# Nanobody variants against a Pseudomonadota heme-binding protein

The surface covered by this nanobody was a patch of strands, flanking helices and connecting loops on a heme-binding protein from Pseudomonadota. All structures and binding effects were computed, and experiments might show something different.

Target sequence: MSSKPVLTLDDARRIAAAAETEAQANGWKVTIAVADDGGHLLYLQRTHDTKFGSVETAIMKAHAAVAFQYATKDSETAVQTGRLIHLALPGVIPAEGGVPLLRDGVVIGGLGISGVRATQDGQIAAAGAAAL

Starting binder sequence: EVQLVESGGGLVQPGGSLRLSCAASGFTDGISSMSWVRQAPGKGLEWVATILVSIGITDYVDSVKGRFTISRDNAKKSLYLQMNSLRAEDTAVYYCAANTMGFFIYRGNFDYRGQGTLVTVSS

Here is the predicted structure of the unmutated complex.
């Protein structure tokens, strides 16, 4: 029998605050989603002027990072290099901006960012994940 | 042919430092993550640290936090482990490990592992 850390709402708020700081420093408007270790939404924020299409996209990026235990950038790269199976796998989002949240070598949650270019979403995600 | 080759091990006194290197070659698929794992004499494998290659996110076992730093040089395709404030409990064979593109990124399920480099922390 083993155990793992549980991502709390306070953790999610801290992660989101760090992501928001990075976005604000660059003038970027995004949705920030934090998922628990089951891939279910734990925290969501969006500035009112971020395109609402980013809401579900951020959630799906956070979920995919947990479900597949990788950065969604890895799936984007796979598609770009001809591994088109990633387009057909259920729950895969081949777009940078989703990252796993790690503790003790275990994925305990996911962070998803959407609203700007994929590389900018990824930069925000990395800043948020670093606050864990 | 995929190869992971560790180097930099040796004998060091408690409180000392070592820097381990791992050279990776022969990968035809992208590397998703790289890790250090260690095995103390008579013990099982222990996960030490991981880096997600594409985004630079790192994680460490609690016993080495603040003392060890995992890093990667993308130009040289080399993985490093900077080990500071070494303790006798850090004595182990250290292995470099990697996972390629797929659904297995972390601990206990590595696609590839090197042959290891010995670190001995002793007075």
């Amino acid at each position: 029998m083993s155990s793992k850390p549980v991502l709390t709402l306070d953790d999610a708020r801290r992660i989101a605050a760090a992501a928001e700081t990075e976005a604000q420093a660059n003038g970027w408007k995004v949705t920030i989603a934090v998922a628990d270790d089951g891939g279910h939404l734990l925290y969501l924020q969006r500035t009112h002027d971020t395109k609402f299409g980013s809401v579900e996209t951020a959630i799906m990026k956070a979920h995919a990072a947990v479900a597949f235990q990788y950065a969604t950038k890895d799936s984007e790269t796979a598609v770009q290099t001809g591994r088109l199976i990633h387009l057909a796998l259920p729950g895969v989002i081949p777009a940078e901006g989703g990252v796993p949240l790690l503790r003790d070598g275990v994925v305990i949650g996911g962070l998803g960012i959407s609203g700007v270019r994929a590389t900018q979403d990824g930069q925000i995600a990395a800043a948020g994940a670093a606050a864990l | 042919e995929v190869q992971l080759v560790e180097s930099g091990g040796g004998l060091v006194q408690p409180g000392g430092s070592l820097r381990l290197s791992c050279a990776a070659s022969g990968f035809t698929d992208g590397i998703s993550s790289m890790s250090w794992v260690r095995q103390a004499p008579g013990k099982g494998l222990e996960w030490v640290a991981t880096i997600l290659v594409s985004i630079g996110i790192t994680d460490y076992v609690d016993s080495v936090k603040g003392r060890f730093t995992i890093s990667r040089d993308n130009a040289k395709k080399s993985l490093y482990l900077q080990m500071n404030s070494l303790r006798a409990e850090d004595t182990a064979v250290y292995y470099c490990a990697a996972n390629t593109m797929g659904f297995f990124i972390y601990r206990g399920n590595f696609d590839y592992r090197g042959q290891g480099t010995l670190v001995t922390v002793s007075s």

Numbering is sequential along each chain and follows no antibody scheme. At the start, the binder's CDR2 lay along target strand residues V99 to R103, its CDR3 reached target F68 to Y70 and D74, and its CDR1 residue D29 formed a salt bridge with target R83. Each variant was built on the current lead, initially the starting design, and compared with it.

1. Carrying F104R/Y106S in CDR3, the binder was predicted to interact with the target more strongly than the starting design did. Binder F104 had made no lasting contact, whereas the long, flexible arginine rested against target Q69. Binder Y106 had grazed target Q69 and G105, and the serine grazed only G105. The new packing may have helped, but neither substitution was tested alone. Both were carried forward.

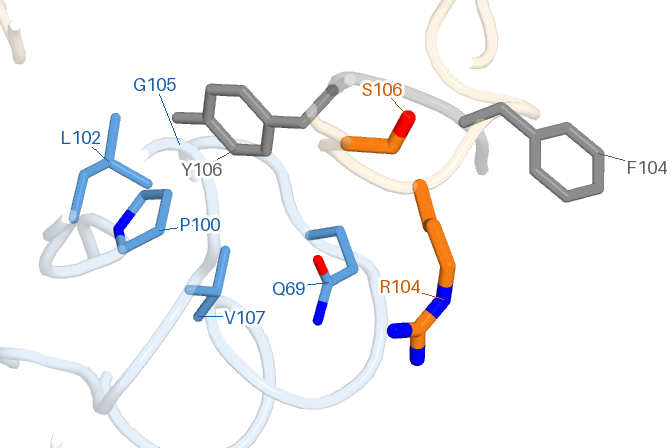
F104R/Y106S near target Q69 and G105, with old side chains gray, new ones orange and target residues blue. Here and below, any dashes link polar atoms that lie close in one sampled model; the text follows the consensus of the predictions, so the two can differ.

2. The model estimated that R107H in CDR3 diminished binding. The arginine had hydrogen-bonded to the backbone of target D104 and leaned on G105, while histidine held no steady contact. The shorter side chain probably could not reach this loop, and R107 was retained.

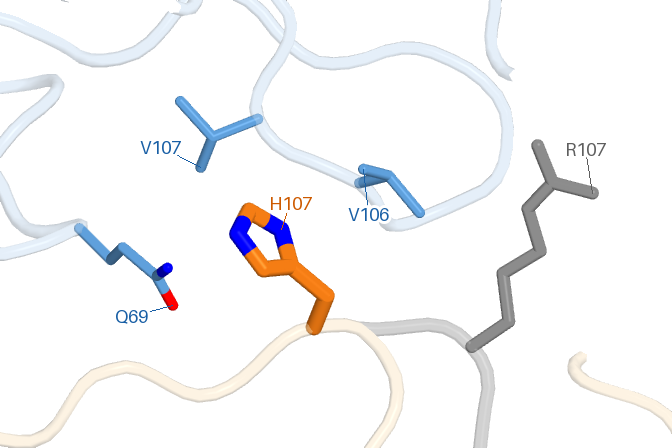
R107H near target Q69, V106 and V107, with the old binder laid onto the new pose.

3. The model suggested that R104I in CDR3 left affinity lower than before. Where arginine had packed against target Q69, isoleucine only brushed it. A short, branched hydrocarbon seemed a poorer partner for this polar loop residue, and R104 stayed.

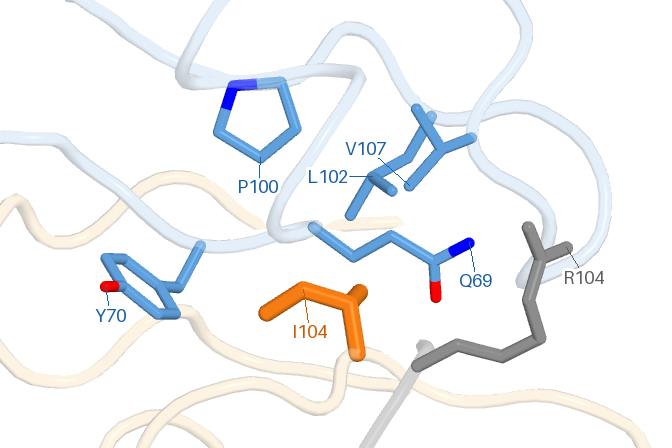
R104I near target Q69 and Y70, with the old binder laid onto the new pose.

4. Following I55V in CDR2, the modelled complex was more stable. Valine kept the contacts with target A71 and V99 and added one with K73 in the adjoining helix. Being one carbon smaller but still branched and hydrophobic, it may have let the loop settle closer. This variant became the current lead.

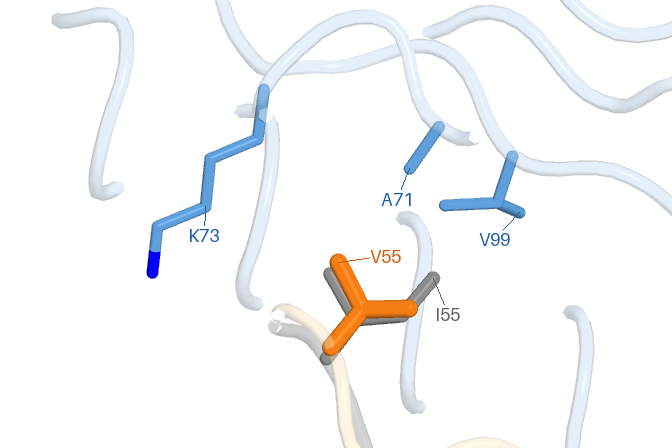
I55V among target A71, K73 and V99.

5. With D59Y in CDR2, the binder ranked above the current lead in predicted binding. Aspartate had touched target L102 and R103 and hydrogen-bonded to the backbone of D104 and G105. Tyrosine instead lay against target L101, L102 and L132 and bonded to the backbone of P100, a setting that plausibly suited a ring with a polar tip.

The pose shifted, bringing binder S32, T50 and I57 against target Y70, L102 and A126, respectively. Binder D62 moved away from the like charge of target D104, while binder L52 and R104 lost their respective contacts with target L102 and Q69. D59Y was carried forward.

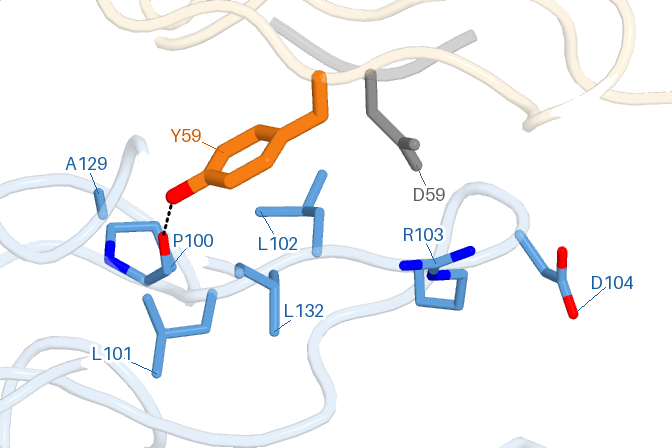
D59Y beside target P100, L101, L102, D104 and L132.

6. Carrying F103W in CDR3, the binder formed an interaction whose computed strength matched that of the current lead. Phenylalanine had rested on target H86 and L89, and tryptophan found no stable contact, which suggested that this packing contributed little. The substitution was not kept.

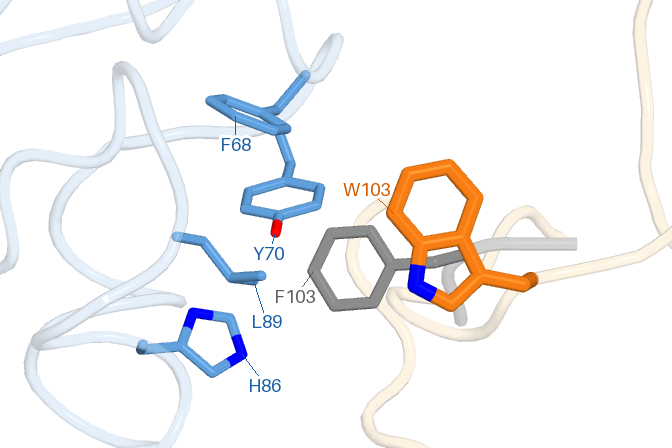
F103W near target F68, Y70, H86 and L89.

7. The model estimated that L52I/Y59R in CDR2 greatly diminished binding. Isoleucine kept the contact with target P100 and added L102. Arginine still reached target L132, but gave up the packing on L101 and L102 and bonded to the backbone of L102 in place of P100. Exchanging a ring for a charge among leucines was a likely cost, although the substitutions were not separated. Neither was kept.

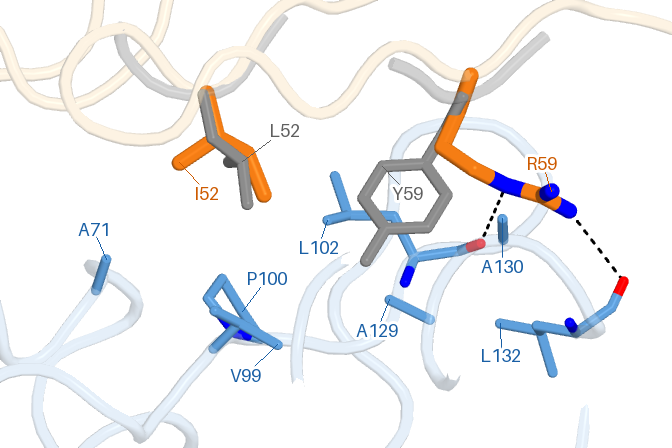
L52I/Y59R near target P100, L102 and L132.

8. The model suggested that Y59N left affinity far lower than before. Asparagine touched target L102 and hydrogen-bonded to its backbone, but the contacts with L101, L132 and the P100 backbone disappeared. A small polar side chain apparently could not replace the ring's coverage of the leucines, and Y59 stayed.

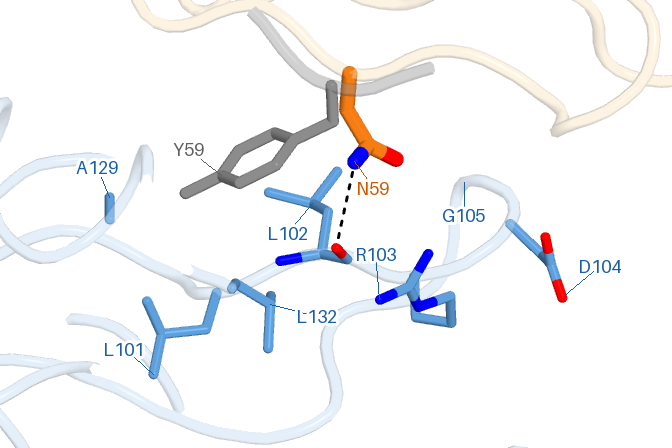
Y59N beside target L101, L102 and L132.

9. Following L52V/S54K in CDR2, the complex was predicted to be less stable. Valine touched target P100, as leucine had. Binder S54 had hydrogen-bonded to target D74 and made a backbone hydrogen bond with K73. Lysine replaced these bonds with a salt bridge to target D74 and lay along K73, D74 and T77. The lost bonds or the smaller residue at binder position 52 could have been responsible, and the pair was dropped.

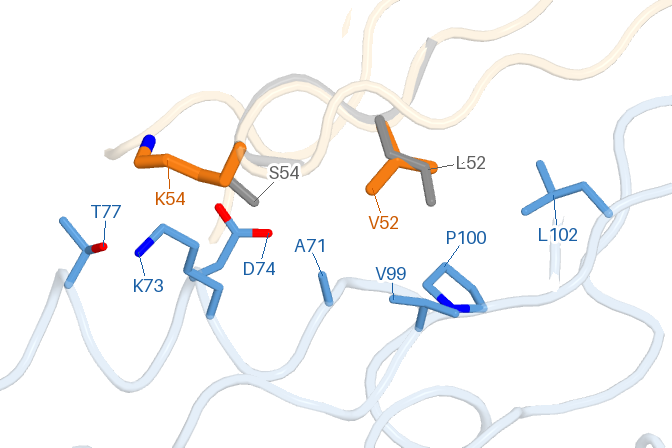
L52V/S54K near target K73, D74, T77 and P100.

10. With L52F/Y59D, the binder was expected to rank below the current lead. Phenylalanine reached target Y70 and L102 as well as P100. Aspartate returned to target L102 through G105, abandoning L101, L132 and the P100 backbone. As the pose shifted, binder S32, T50 and S54 lost packing, M101 met target S75, and binder D62 again approached target D104. The added aromatic contacts apparently did not offset these changes, and the lead stood.

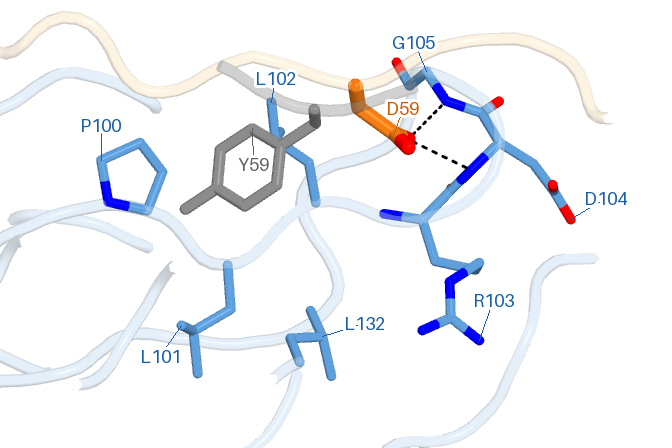
Y59D, from L52F/Y59D, beside target P100 through G105 and L132.

11. Carrying S33T/Y59D, the binder formed a weaker predicted interaction than the current lead. Neither serine nor threonine at CDR1 position 33 engaged the target, and aspartate again bonded to the backbone of target D104 and G105. The pose moved, adding contacts for binder L52 and V55, removing some for S32, T50 and I57, and placing D62 near target D104. Loss of the tyrosine seemed the likelier cause, though it was not isolated. Both substitutions were set aside.

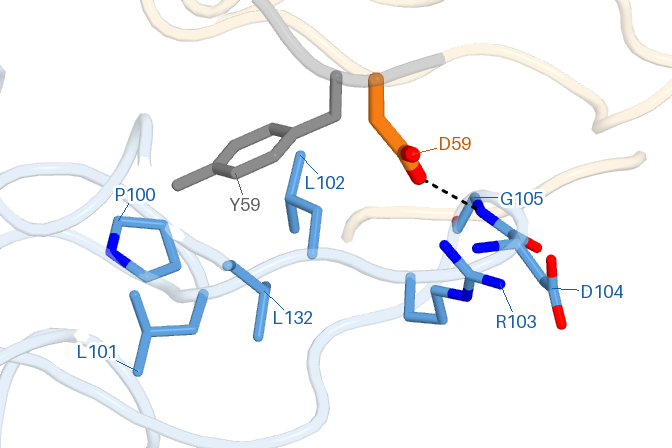
Y59D, from S33T/Y59D, beside target P100 through G105 and L132.

12. The model estimated that Y59D/M101P sharply reduced binding. Aspartate traded the tyrosine's contacts for packing on target L102 and R103 and backbone bonds to R103 through G105. In CDR3, proline lost the methionine's hold on target Y70 and D74. The shifted pose again cost binder S32, T50 and I57 contacts, while L52 regained target L102. Proline may have compounded the loss of tyrosine by constraining the loop, but it was not tested alone. The lead was unchanged.

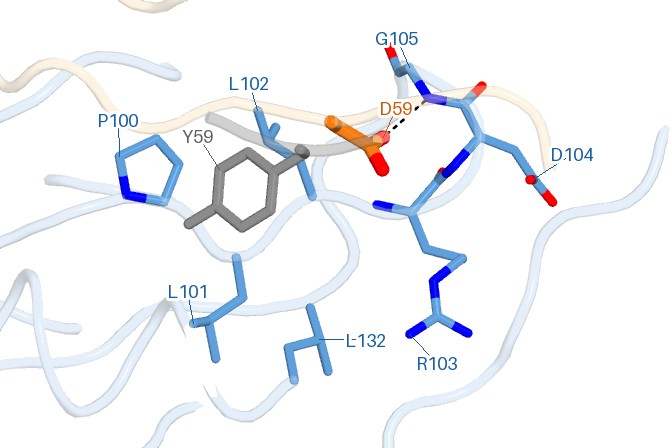
Y59D, from Y59D/M101P, beside target P100 through G105 and L132.

13. The model suggested that F103Y left affinity about where it was. Like tryptophan, tyrosine let go of target H86 and L89 without finding another steady partner, again implying that little depended on those contacts. The binder kept F103.

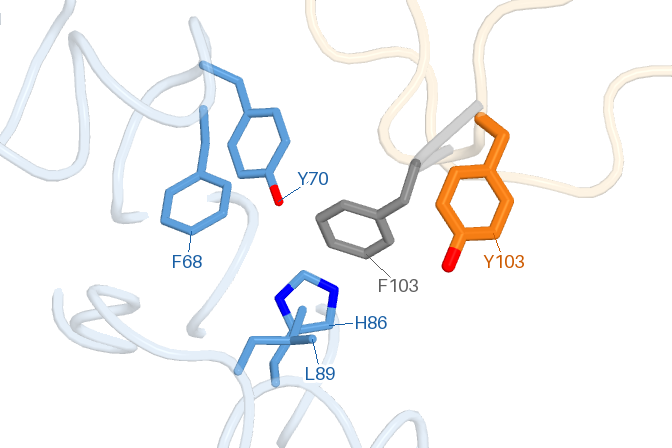
F103Y near target F68, Y70, H86 and L89.

14. Following M101D in CDR3, the modelled complex was about equally stable. Aspartate stayed against target Y70, lost D74, touched H86 and formed a salt bridge with R83. The new charge pair may only have balanced the lost packing and the cost of drawing a carboxylate out of water. M101 was retained.

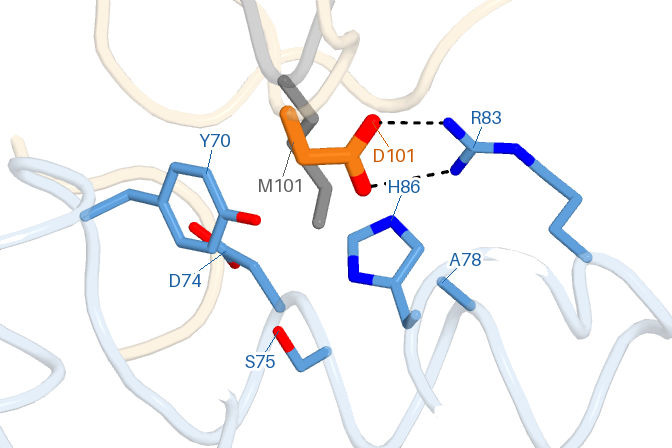
M101D among target Y70, D74, R83 and H86.

15. With Y59W, the binder fell below the current lead in predicted binding. Tryptophan contacted only target L102, losing L101, L132 and the hydrogen bond to P100. Aromatic character alone therefore seemed insufficient, and the bulkier ring probably fitted less well. Y59 stayed.

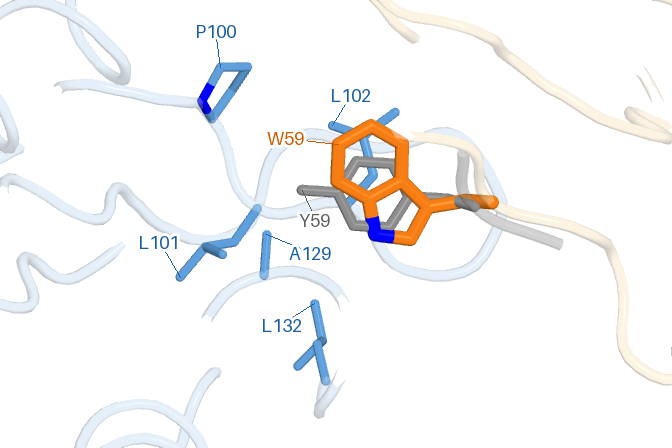
Y59W beside target P100, L101, L102 and L132.

16. Carrying M101Y, the binder roughly matched the current lead in computed interaction strength. Tyrosine preserved the packing against target Y70 and D74 and extended to A78 on the helix. The extra contact brought no evident benefit, and the substitution was not adopted.

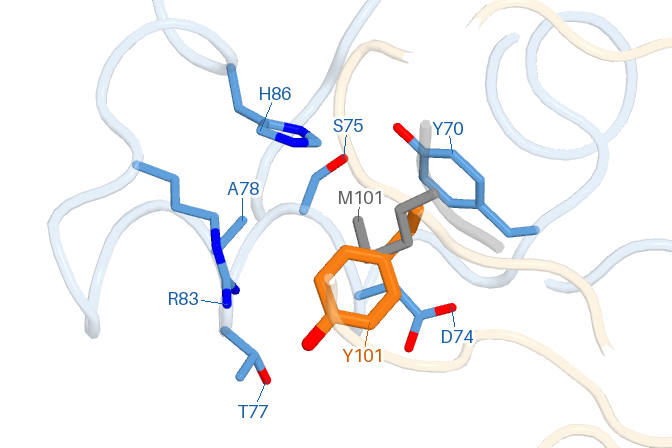
M101Y among target Y70, D74 and A78.

17. The model estimated that N109V in CDR3 did not appreciably change binding. Asparagine had skimmed target V106, and valine skimmed G105. The position probably lay too far toward the rim for its polarity to matter, and N109 was kept.

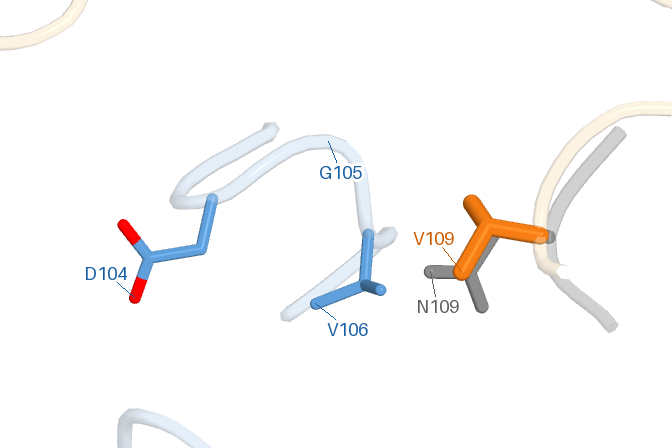
N109V near target D104, G105 and V106.

18. The model suggested that M101L left affinity essentially as before. Leucine lay against target Y70 and D74 just as methionine had, consistent with an exchange between hydrophobic side chains of similar size. The lead was unchanged.

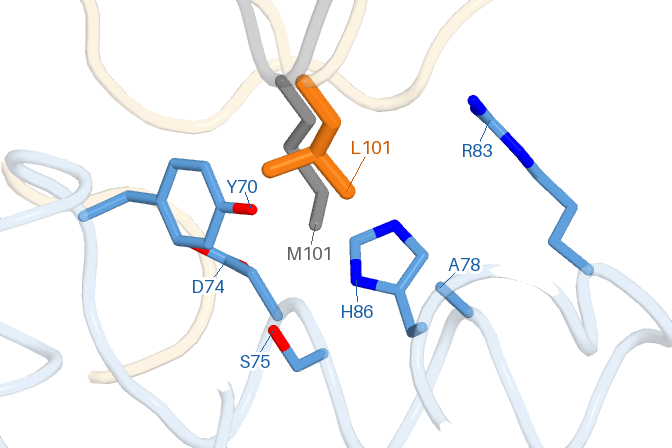
M101L near target Y70 and D74.

The best design overall was variant 5, which carried I55V/D59Y/F104R/Y106S. It ranked far above the start in predicted binding, and its interface was modelled with confidence.

Final binder sequence: EVQLVESGGGLVQPGGSLRLSCAASGFTDGISSMSWVRQAPGKGLEWVATILVSVGITYYVDSVKGRFTISRDNAKKSLYLQMNSLRAEDTAVYYCAANTMGFRISRGNFDYRGQGTLVTVSS

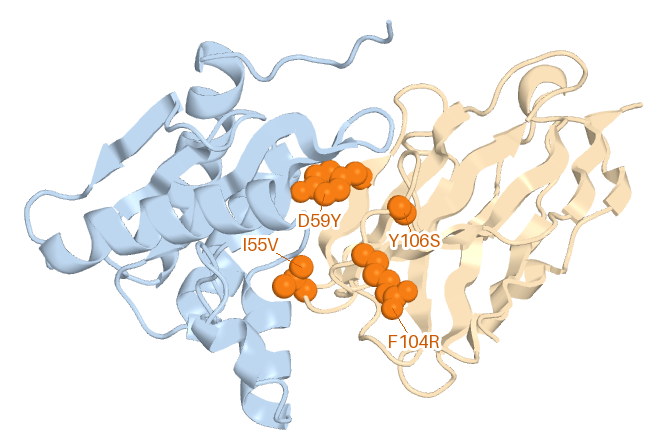
The whole final complex, with the target pale blue, the binder pale orange and the side chains that differ from the start as orange spheres.

For this target, the predictions favored an interface centered on CDR2. The clearest preference was for tyrosine at binder position 59, covering target L101, L102 and L132 and hydrogen-bonding to the P100 backbone. Valine was preferred to isoleucine at binder position 55, beside target A71 and K73. Around these, binder T50, L52 and I57 covered hydrophobic strand and helix residues, and the small, polar S54 bonded to target K73 and D74.

In CDR3, the predictions favored arginine at 104, introduced together with serine at 106, and arginine at 107, although both arginines were tested before the pose shifted and neither held a steady contact in the final complex. Binder position 101 accepted varied side chains that kept contact with target Y70, position 103 accepted other aromatics, and position 109 accepted valine. The changes to avoid, by these predictions, were replacing Y59 with a small polar, charged or bulkier residue, shortening the arginines through R104I or R107H, and the combinations L52V/S54K and Y59D/M101P.